# Tuning a minibinder against a bacterial DUF4019 protein

The target, a bacterial DUF4019 domain-containing protein: MNEHDGQVDEARAAAEAWLAWVDRGDAHEAWRRASELFRRMVSEEKWRESLERAQLPVGRAVSRTFRSGTYTTELPGAPDGEYVVLEYATTFERKRNGVETVTMQREADGEWRLSGYYIR

The starting minibinder, 63 residues long: MTQKEKILAYVKSMGFKVLSTKVEPADPDDPELKKLTVKTDEMYLIFTYKEDEGAVLVASEPL

Backbone model:
Amino acid sequence: MNEHDGQVDEARAAAEAWLAWVDRGDAHEAWRRASELFRRMVSEEKWRESLERAQLPVGRAVSRTFRSGTYTTELPGAPDGEYVVLEYATTFERKRNGVETVTMQREADGEWRLSGYYIR
Amino acid sequence: MTQKEKILAYVKSMGFKVLSTKVEPADPDDPELKKLTVKTDEMYLIFTYKEDEGAVLVASEPL
């Protein structure tokens, strides 16, 4: 039991809400709901292209199981702040043993928002 | 540490072996915005960063 379990739970809930937009194929809403940092660094157009390229070989997510969440204030390369790095075991249409890594950033309004995503 | 160095440390901490990197402009309208493509032993990882503002992981692509 970790001292930040409550923050991880909040970030997990936000991440899963965000992933629902990705699962529906709604790159626009997924981008709009990302952190200000992510939106500033990545245009919606580049995000759409990136998500499409990531999804092409694996297809859409079929099922997802939470594996871990790690709270940190020291995320290399990221500005100062609070982050949770979440890992999911995800079955995709064309990949049974995929891993989704979702990085959530706590913003000034106290909400957790997407600041990184990749499929392994 | 430069932003690129921080990104590479992060990639290694995620369990990837870094094979090569490429930096190029990410946006012609923002000369400070860079795209870092990291070739690893498993996949390409693509970051967008500014030296003074930080980095985000944007994409992964198969080798």
């Amino acid at each position: 039991m970790n001292e930040h379990d409550g923050q991880v739970d909040e970030a997990r809930a936000a991440a899963e809400a965000w992933l629902a937009w990705v699962d529906r194929g709604d790159a626009h809403e997924a981008w709009r709901r990302a952190s200000e940092l992510f939106r500033r660094m990545v245009s919606e157009e580049k995000w759409r292209e990136s998500l499409e390229r990531a999804q092409l070989p694996v297809g859409r997510a079929v099922s997802r199981t939470f594996r871990s969440g790690t709270y940190t204030t020291e995320l290399p390369g990221a500005p100062d702040g609070e982050y949770v790095v979440l890992e999911y075991a995800t079955t995709f249409e064309r990949k049974r043993n995929g891993v989704e890594t979702v990085t959530m950033q706590r913003e000034a309004d106290g909400e957790w928002r997407l600041s990184g995503y990749y499929i392994r | 540490m430069t932003q690129k160095e921080k990104i590479l440390a992060y990639v290694k901490s995620m369990g990837f072996k870094v094979l090569s990197t490429k930096v190029e402009p990410a946006d012609p309208d923002d000369p400070e915005l860079k795209k870092l493509t990291v070739k690893t032993d498993e996949m390409y990882l693509i970051f967008t960063y500014k030296e003074d503002e930080g980095a985000v992981l944007v994409a992964s692509e198969p080798l």

The site on the target combines a strand running from S115 to R120, a loop around P76 and G77, and a mostly helical flank that includes L37, F38, R40 and M41. The binder lays its fourth strand along the target's strand and flank, while its first helix reaches the loop and the area around Y118.

All structures and binding effects here are computational predictions, not measurements. Each variant is built on and compared with the reference, the best design so far.

## 1. Y10->F

How does predicted affinity change with Y10->F?

Result: It falls. On the binder's first helix, either ring rests against target L75 and P76. Phenylalanine lacks only the hydroxyl, and the contacts do not explain why that matters. The starting design remains the reference.

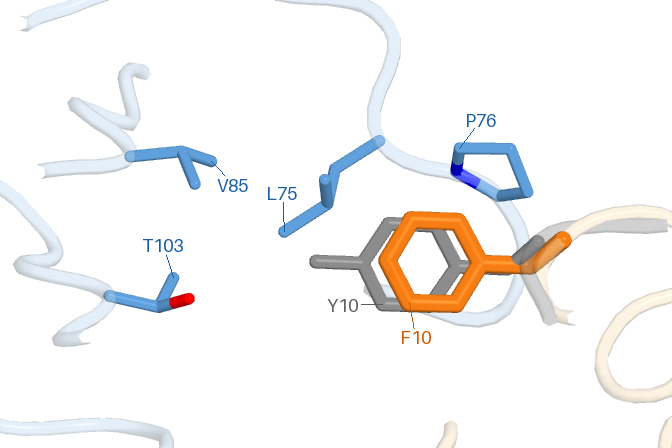
Y10->F near target L75 and P76, with the old side chain gray, the new one orange and target residues blue. Throughout, dashed lines are the polar contacts of just the one model drawn; the text follows the consensus of the predictions, so the two can differ.

## 2. S60->N

Does S60->N give better predicted affinity than the reference has?

Result: No, poorer, so serine stays. Both residues, on the fourth strand, touch target Y118 and hydrogen-bond to the I119 backbone. However, binder L45 loses its contact with target Y118, so the larger amide may disturb nearby packing in this design.

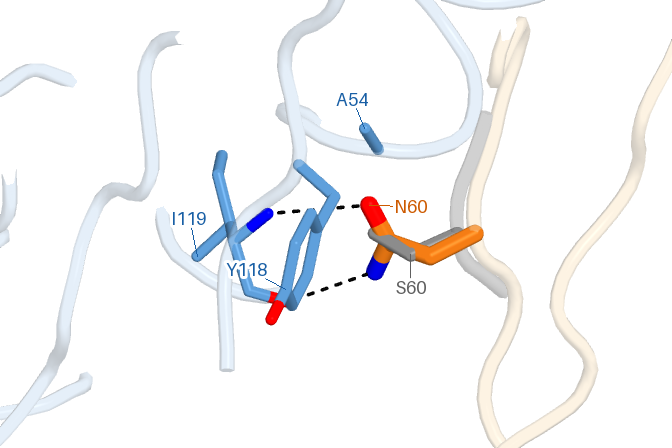
S60->N beside target A54, Y118 and I119.

## 3. Y10->F + L57->N

Would Y10->F + L57->N be expected to raise or lower binding?

Result: Raise it, most likely, and both mutations enter the reference. Binder F10 still meets target L75 and P76. On the fourth strand, L57 leaned on target Y118, whereas N57 touches G116, pairs backbone to backbone with Y117 and also hydrogen-bonds to that backbone through its side chain. Binder M43 gains target I119, while binder M14 loses Y118.

Since Y10->F alone is unfavorable, L57->N probably supplies the gain. An amide suits a strand edge, where backbone groups need partners.

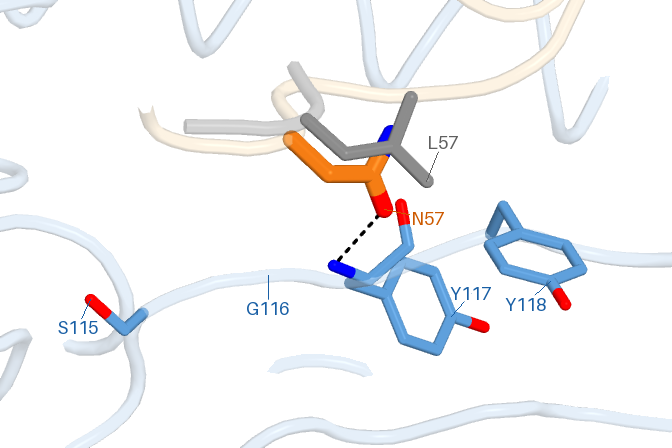
L57->N alongside target S115, G116, Y117 and Y118.

## 4. V56->P

Is V56->P harmful or helpful to the modelled complex?

Result: Very harmful, and it is dropped. Binder V56 nestles against target L37, F38 and M41, but the proline variant cannot be placed reliably on the target. Proline restricts the backbone and lacks an amide hydrogen, which could distort the fourth strand.

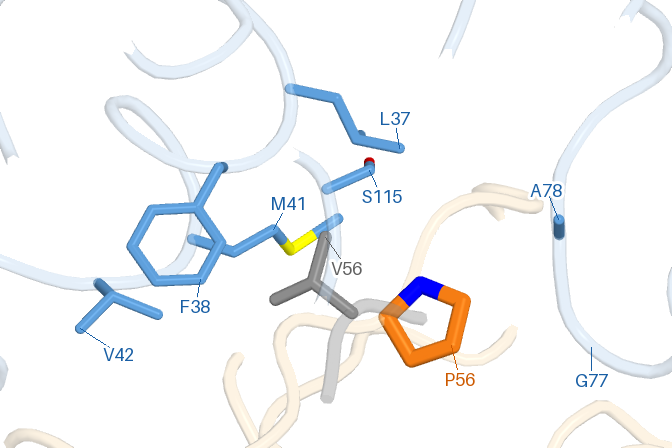
V56->P overlaid on the earlier pose, near target L37, F38 and M41.

## 5. Y49->K

What happens to predicted affinity with Y49->K?

Result: It falls sharply, so tyrosine stays. Y49, on the binder's third strand, only grazes target M41, yet no convincing complex emerges with lysine. So slight a contact cannot explain the loss; perhaps the ring supports the binder's own fold.

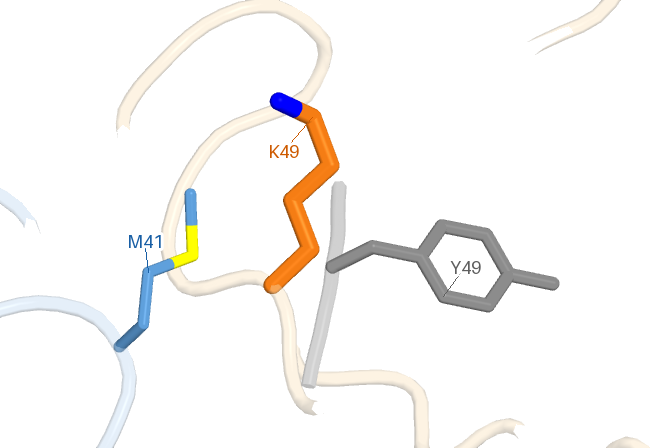
Y49->K overlaid on the earlier pose, near target M41.

## 6. G15->Q + E61->D

Does G15->Q + E61->D improve on the reference's computed affinity?

Result: No, it is far poorer, and neither mutation is kept. Binder G15 sits in a loop at the fringe of target R120, while E61 on the fourth strand forms a salt bridge with target R53. The variant's placement is uncertain. The loop may need glycine's flexibility, or the shorter aspartate may fail to reach its partner.

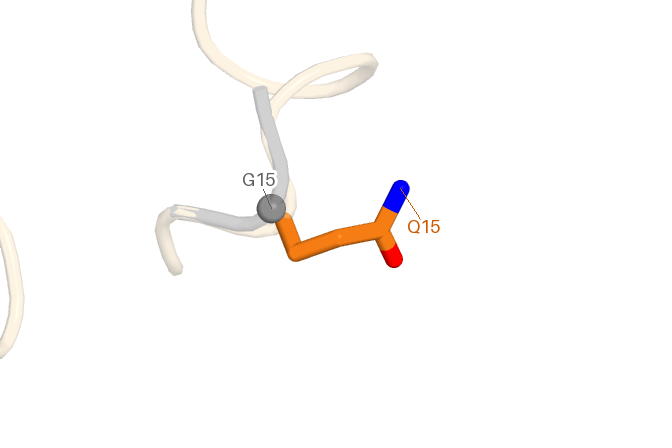
G15->Q overlaid on the earlier pose, with no target residue close enough to draw.

## 7. K6->L + A9->S

Should we expect K6->L + A9->S to strengthen or weaken binding?

Result: Weaken it greatly, most likely, so the reference stands. In the binder's first helix, K6 lies against target G77 and A9 brushes P76. The variant has no dependable binding arrangement. Removing lysine's charge or introducing serine, a poorer helix former, could be responsible.

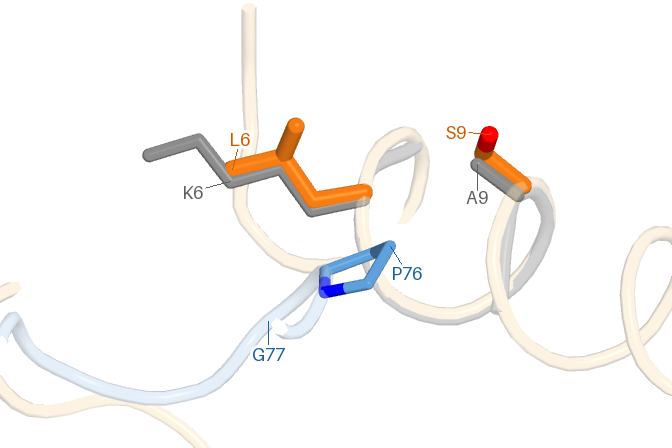
K6->L + A9->S overlaid on the earlier pose, near target P76 and G77.

## 8. E53->Y + V56->I

Does E53->Y + V56->I help or harm the predicted complex?

Result: It harms it badly and is discarded. In the reference, binder E53 forms a salt bridge with target R40, and binder V56 fits against L37, F38 and M41. The new contacts cannot be trusted, but tyrosine removes the charge and isoleucine adds bulk, and either could hurt.

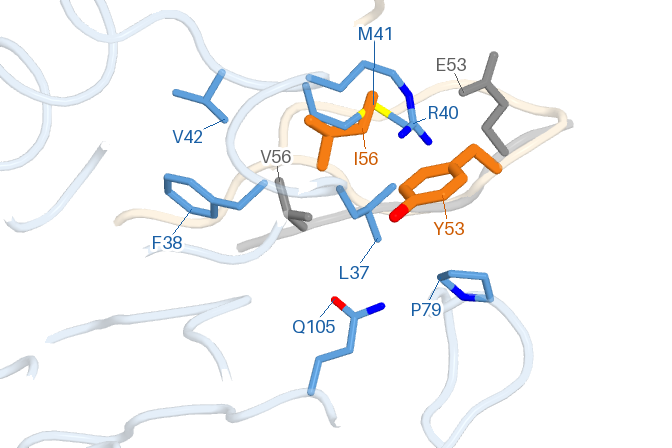
E53->Y + V56->I overlaid on the earlier pose, near target L37, F38, R40 and M41.

## 9. F10->M + V56->I

How does predicted affinity respond to F10->M + V56->I?

Result: It drops steeply, and the reference is unchanged. Binder F10 covers target L75 and P76, and binder V56 meets the hydrophobic flank; the variant finds no clear position. Isoleucine is a suspect because variant 8 shares it, but trading a flat ring for flexible methionine may also contribute.

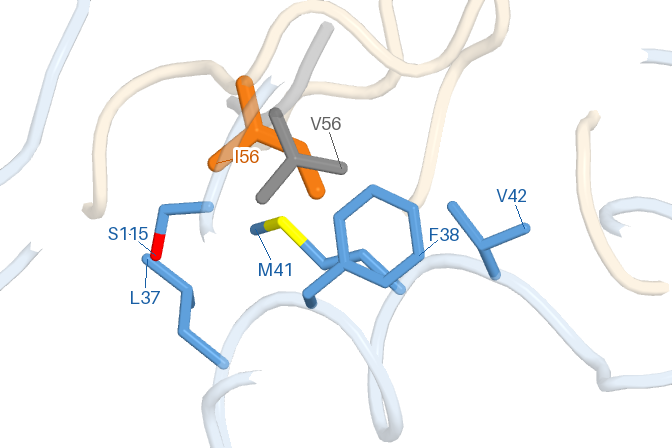
V56->I among target L37, F38, M41 and V42.

## 10. M14->Q

Does M14->Q give better predicted affinity than the reference has?

Result: Yes, and it is carried forward. On the first helix, methionine touched target V85. Glutamine instead lies against target Y118 and hydrogen-bonds to it, while the backbone bond to R120 persists. The gain plausibly comes from giving that tyrosine a polar partner with about the same reach as methionine.

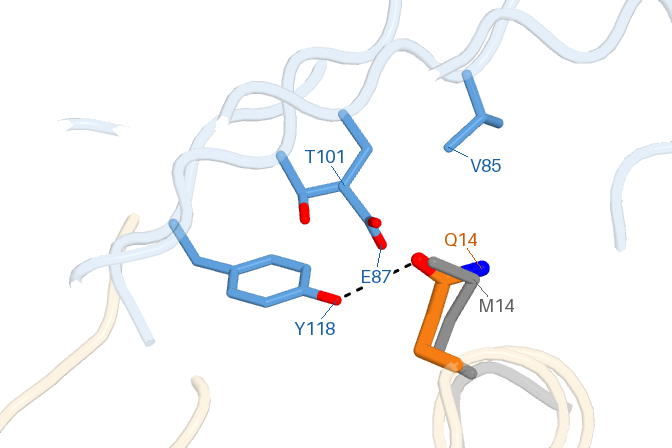
M14->Q near target V85, E87, T101 and Y118.

## 11. V58->F

Would V58->F be expected to raise or lower binding?

Result: Neither; binding likely stays about the same, and valine remains. On the fourth strand, valine touches target V42, and phenylalanine reaches F38 and S50 as well. Binder A9 also gains target P76. But binder N57 loses its contact with target G116, a hydrogen bond to Y117 and the backbone pairing it now has with S115. These effects may cancel.

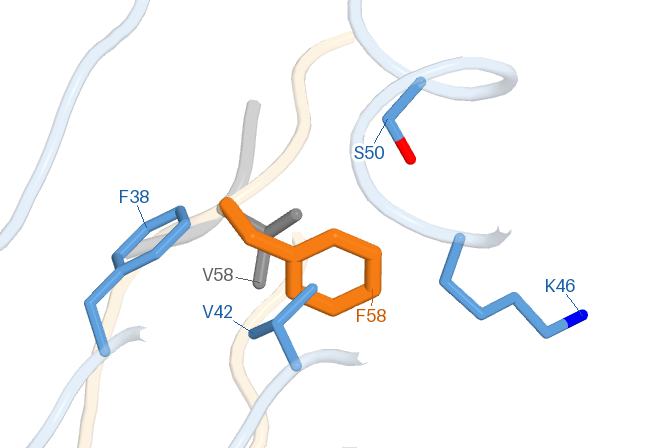
V58->F near target F38, V42, K46 and S50.

## 12. K6->A + V56->L

Is K6->A + V56->L harmful or helpful to the modelled complex?

Result: Severely harmful, so both are set aside. Binder K6 contacts target G77 and binder V56 contacts L37 and F38, while the variant yields no credible docking. Alanine may be too short for the loop, or leucine too bulky for the flank; the pair does not separate these possibilities.

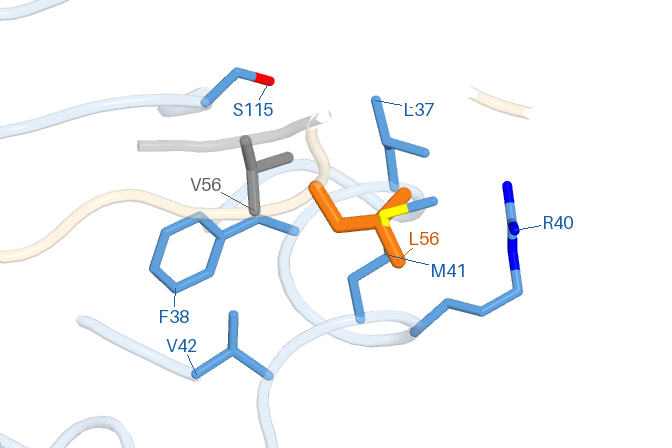
V56->L overlaid on the earlier pose, near target L37, F38 and M41.

## 13. T48->H

What does T48->H do to predicted affinity?

Result: It rises, and H48 joins the reference. Threonine on the third strand simply rested against target M41. Histidine keeps that contact, extends to V42 and hydrogen-bonds to the M41 backbone. Its polar ring seems well matched to a patch offering both greasy side chains and an accessible backbone.

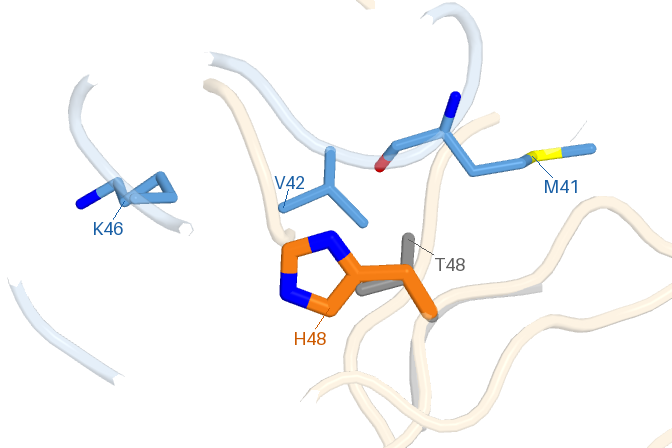
T48->H beside target M41, V42 and K46.

## 14. S60->R + P62->Q

Does S60->R + P62->Q beat the reference in computed affinity?

Result: No, it is much poorer and is not kept. Binder R60 retains the hydrogen bond to target I119 but shifts its packing from Y118 to I119. Near the binder's end, Q62 touches target P57 as proline did. Binder N57 loses its hold on target S115 and G116, suggesting that arginine's bulk, the loss of rigid proline, or both loosen the strand pairing.

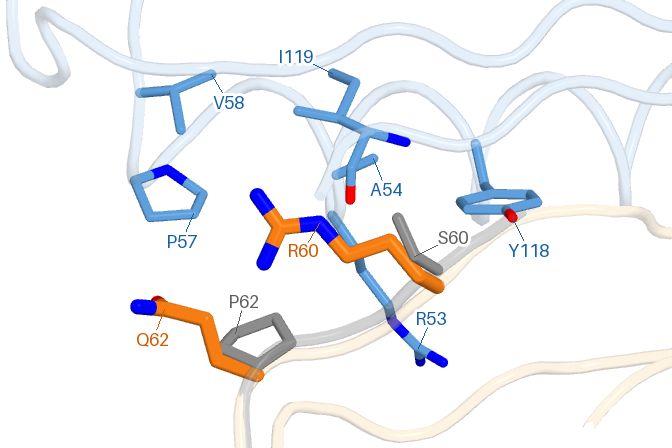
S60->R + P62->Q near target R53, P57, Y118 and I119.

## 15. A59->T

Should A59->T be expected to strengthen or weaken binding?

Result: Neither, most likely, so alanine stays. This fourth-strand position touches target S50, and the larger threonine also reaches A54. The added contact brings no clear predicted benefit.

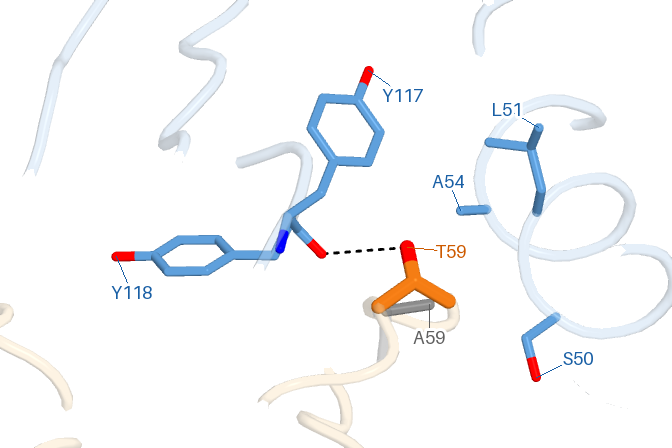
A59->T near target S50, L51 and A54.

## 16. E53->G + V58->F

Does E53->G + V58->F help or harm the predicted complex?

Result: It does major harm, and neither mutation survives. Binder G53 gives up the salt bridge to target R40 and only skims L37 and P79. Binder F58 again adds target F38 and S50 to V42, but binder N57 loses S115 and G116, and binder M43 loses I119.

V58->F alone is roughly neutral in variant 11, which points toward glycine's missing charge or extra flexibility. That comparison predates H48, however, so the blame is uncertain.

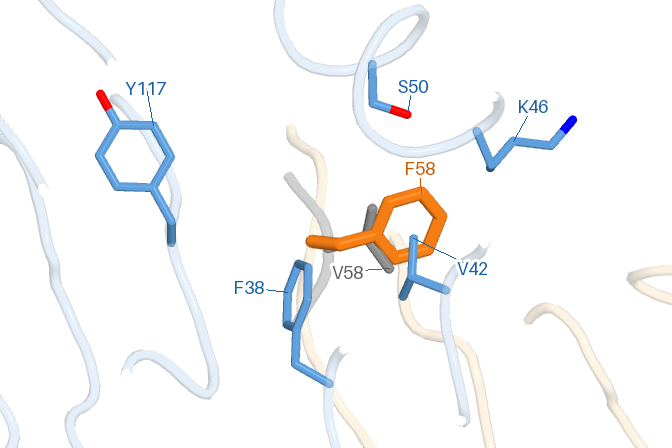
V58->F near target F38, V42, S50 and Y117.

## 17. S60->N

How does predicted affinity change with S60->N on the current reference?

Result: It rises, and the mutation is kept. Like serine, asparagine touches target Y118 and hydrogen-bonds to the I119 backbone, but now it also packs against A54 and I119. Unlike in variant 2, binder L45 keeps target Y118. The mutations adopted since then may seat the strand so that the amide fits.

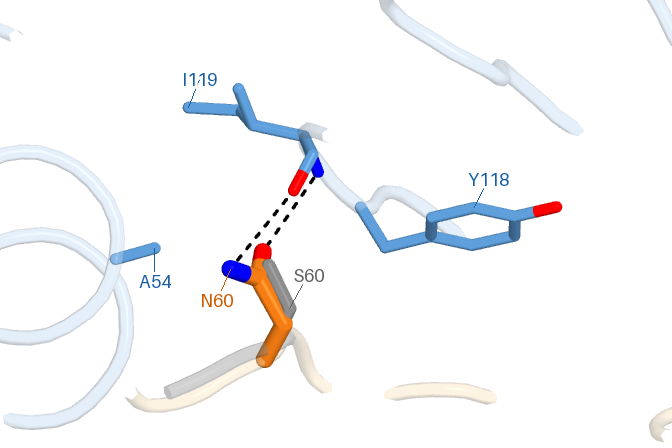
S60->N beside target A54, Y118 and I119.

## What this target wants from a binder

The best design carries Y10->F + M14->Q + T48->H + L57->N + S60->N. Its interface is confidently modelled, and it is predicted to bind far better than the start.

Its sequence: MTQKEKILAFVKSQGFKVLSTKVEPADPDDPELKKLTVKTDEMYLIFHYKEDEGAVNVANEPL

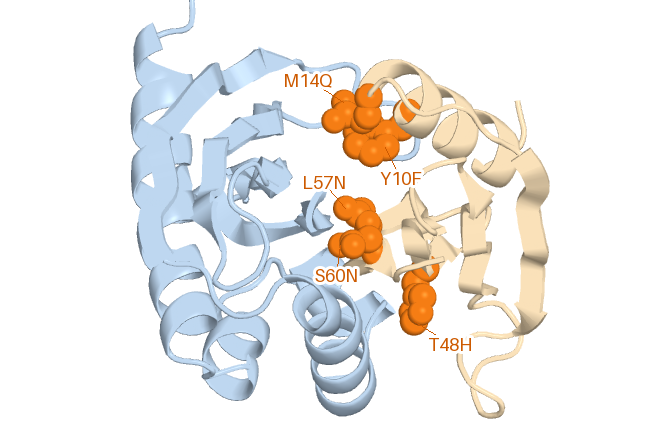
The final complex, with the target pale blue, the binder pale orange and side chains that differ from the start as orange spheres.

The predictions favor a fourth strand paired closely with the target's S115 to I119 stretch. Asparagine at binder position 57 supplies hydrogen bonds to that backbone, while asparagine at 60 helps only in the later design. Around the strand, they favor polar side chains that can reach a partner: glutamine at 14 for target Y118, and histidine at 48 for the target's M41 backbone. Binder F10 covers target L75, but shows no advantage of its own over tyrosine.

They also favor keeping compact V56 against the target's hydrophobic flank, and tyrosine at binder position 49. Binder E53 and E61, acids facing target R40 and R53, look worth preserving, as do binder K6 and G15, although that evidence comes only from paired mutations.

The changes to avoid are proline at 56, lysine at 49 and, more tentatively, larger side chains at 56 or anything that loosens N57. Extra bulk at 58 or 59 adds contacts without improving predicted binding. The modelled gains instead accompany side chains that combine a close fit with a hydrogen bond.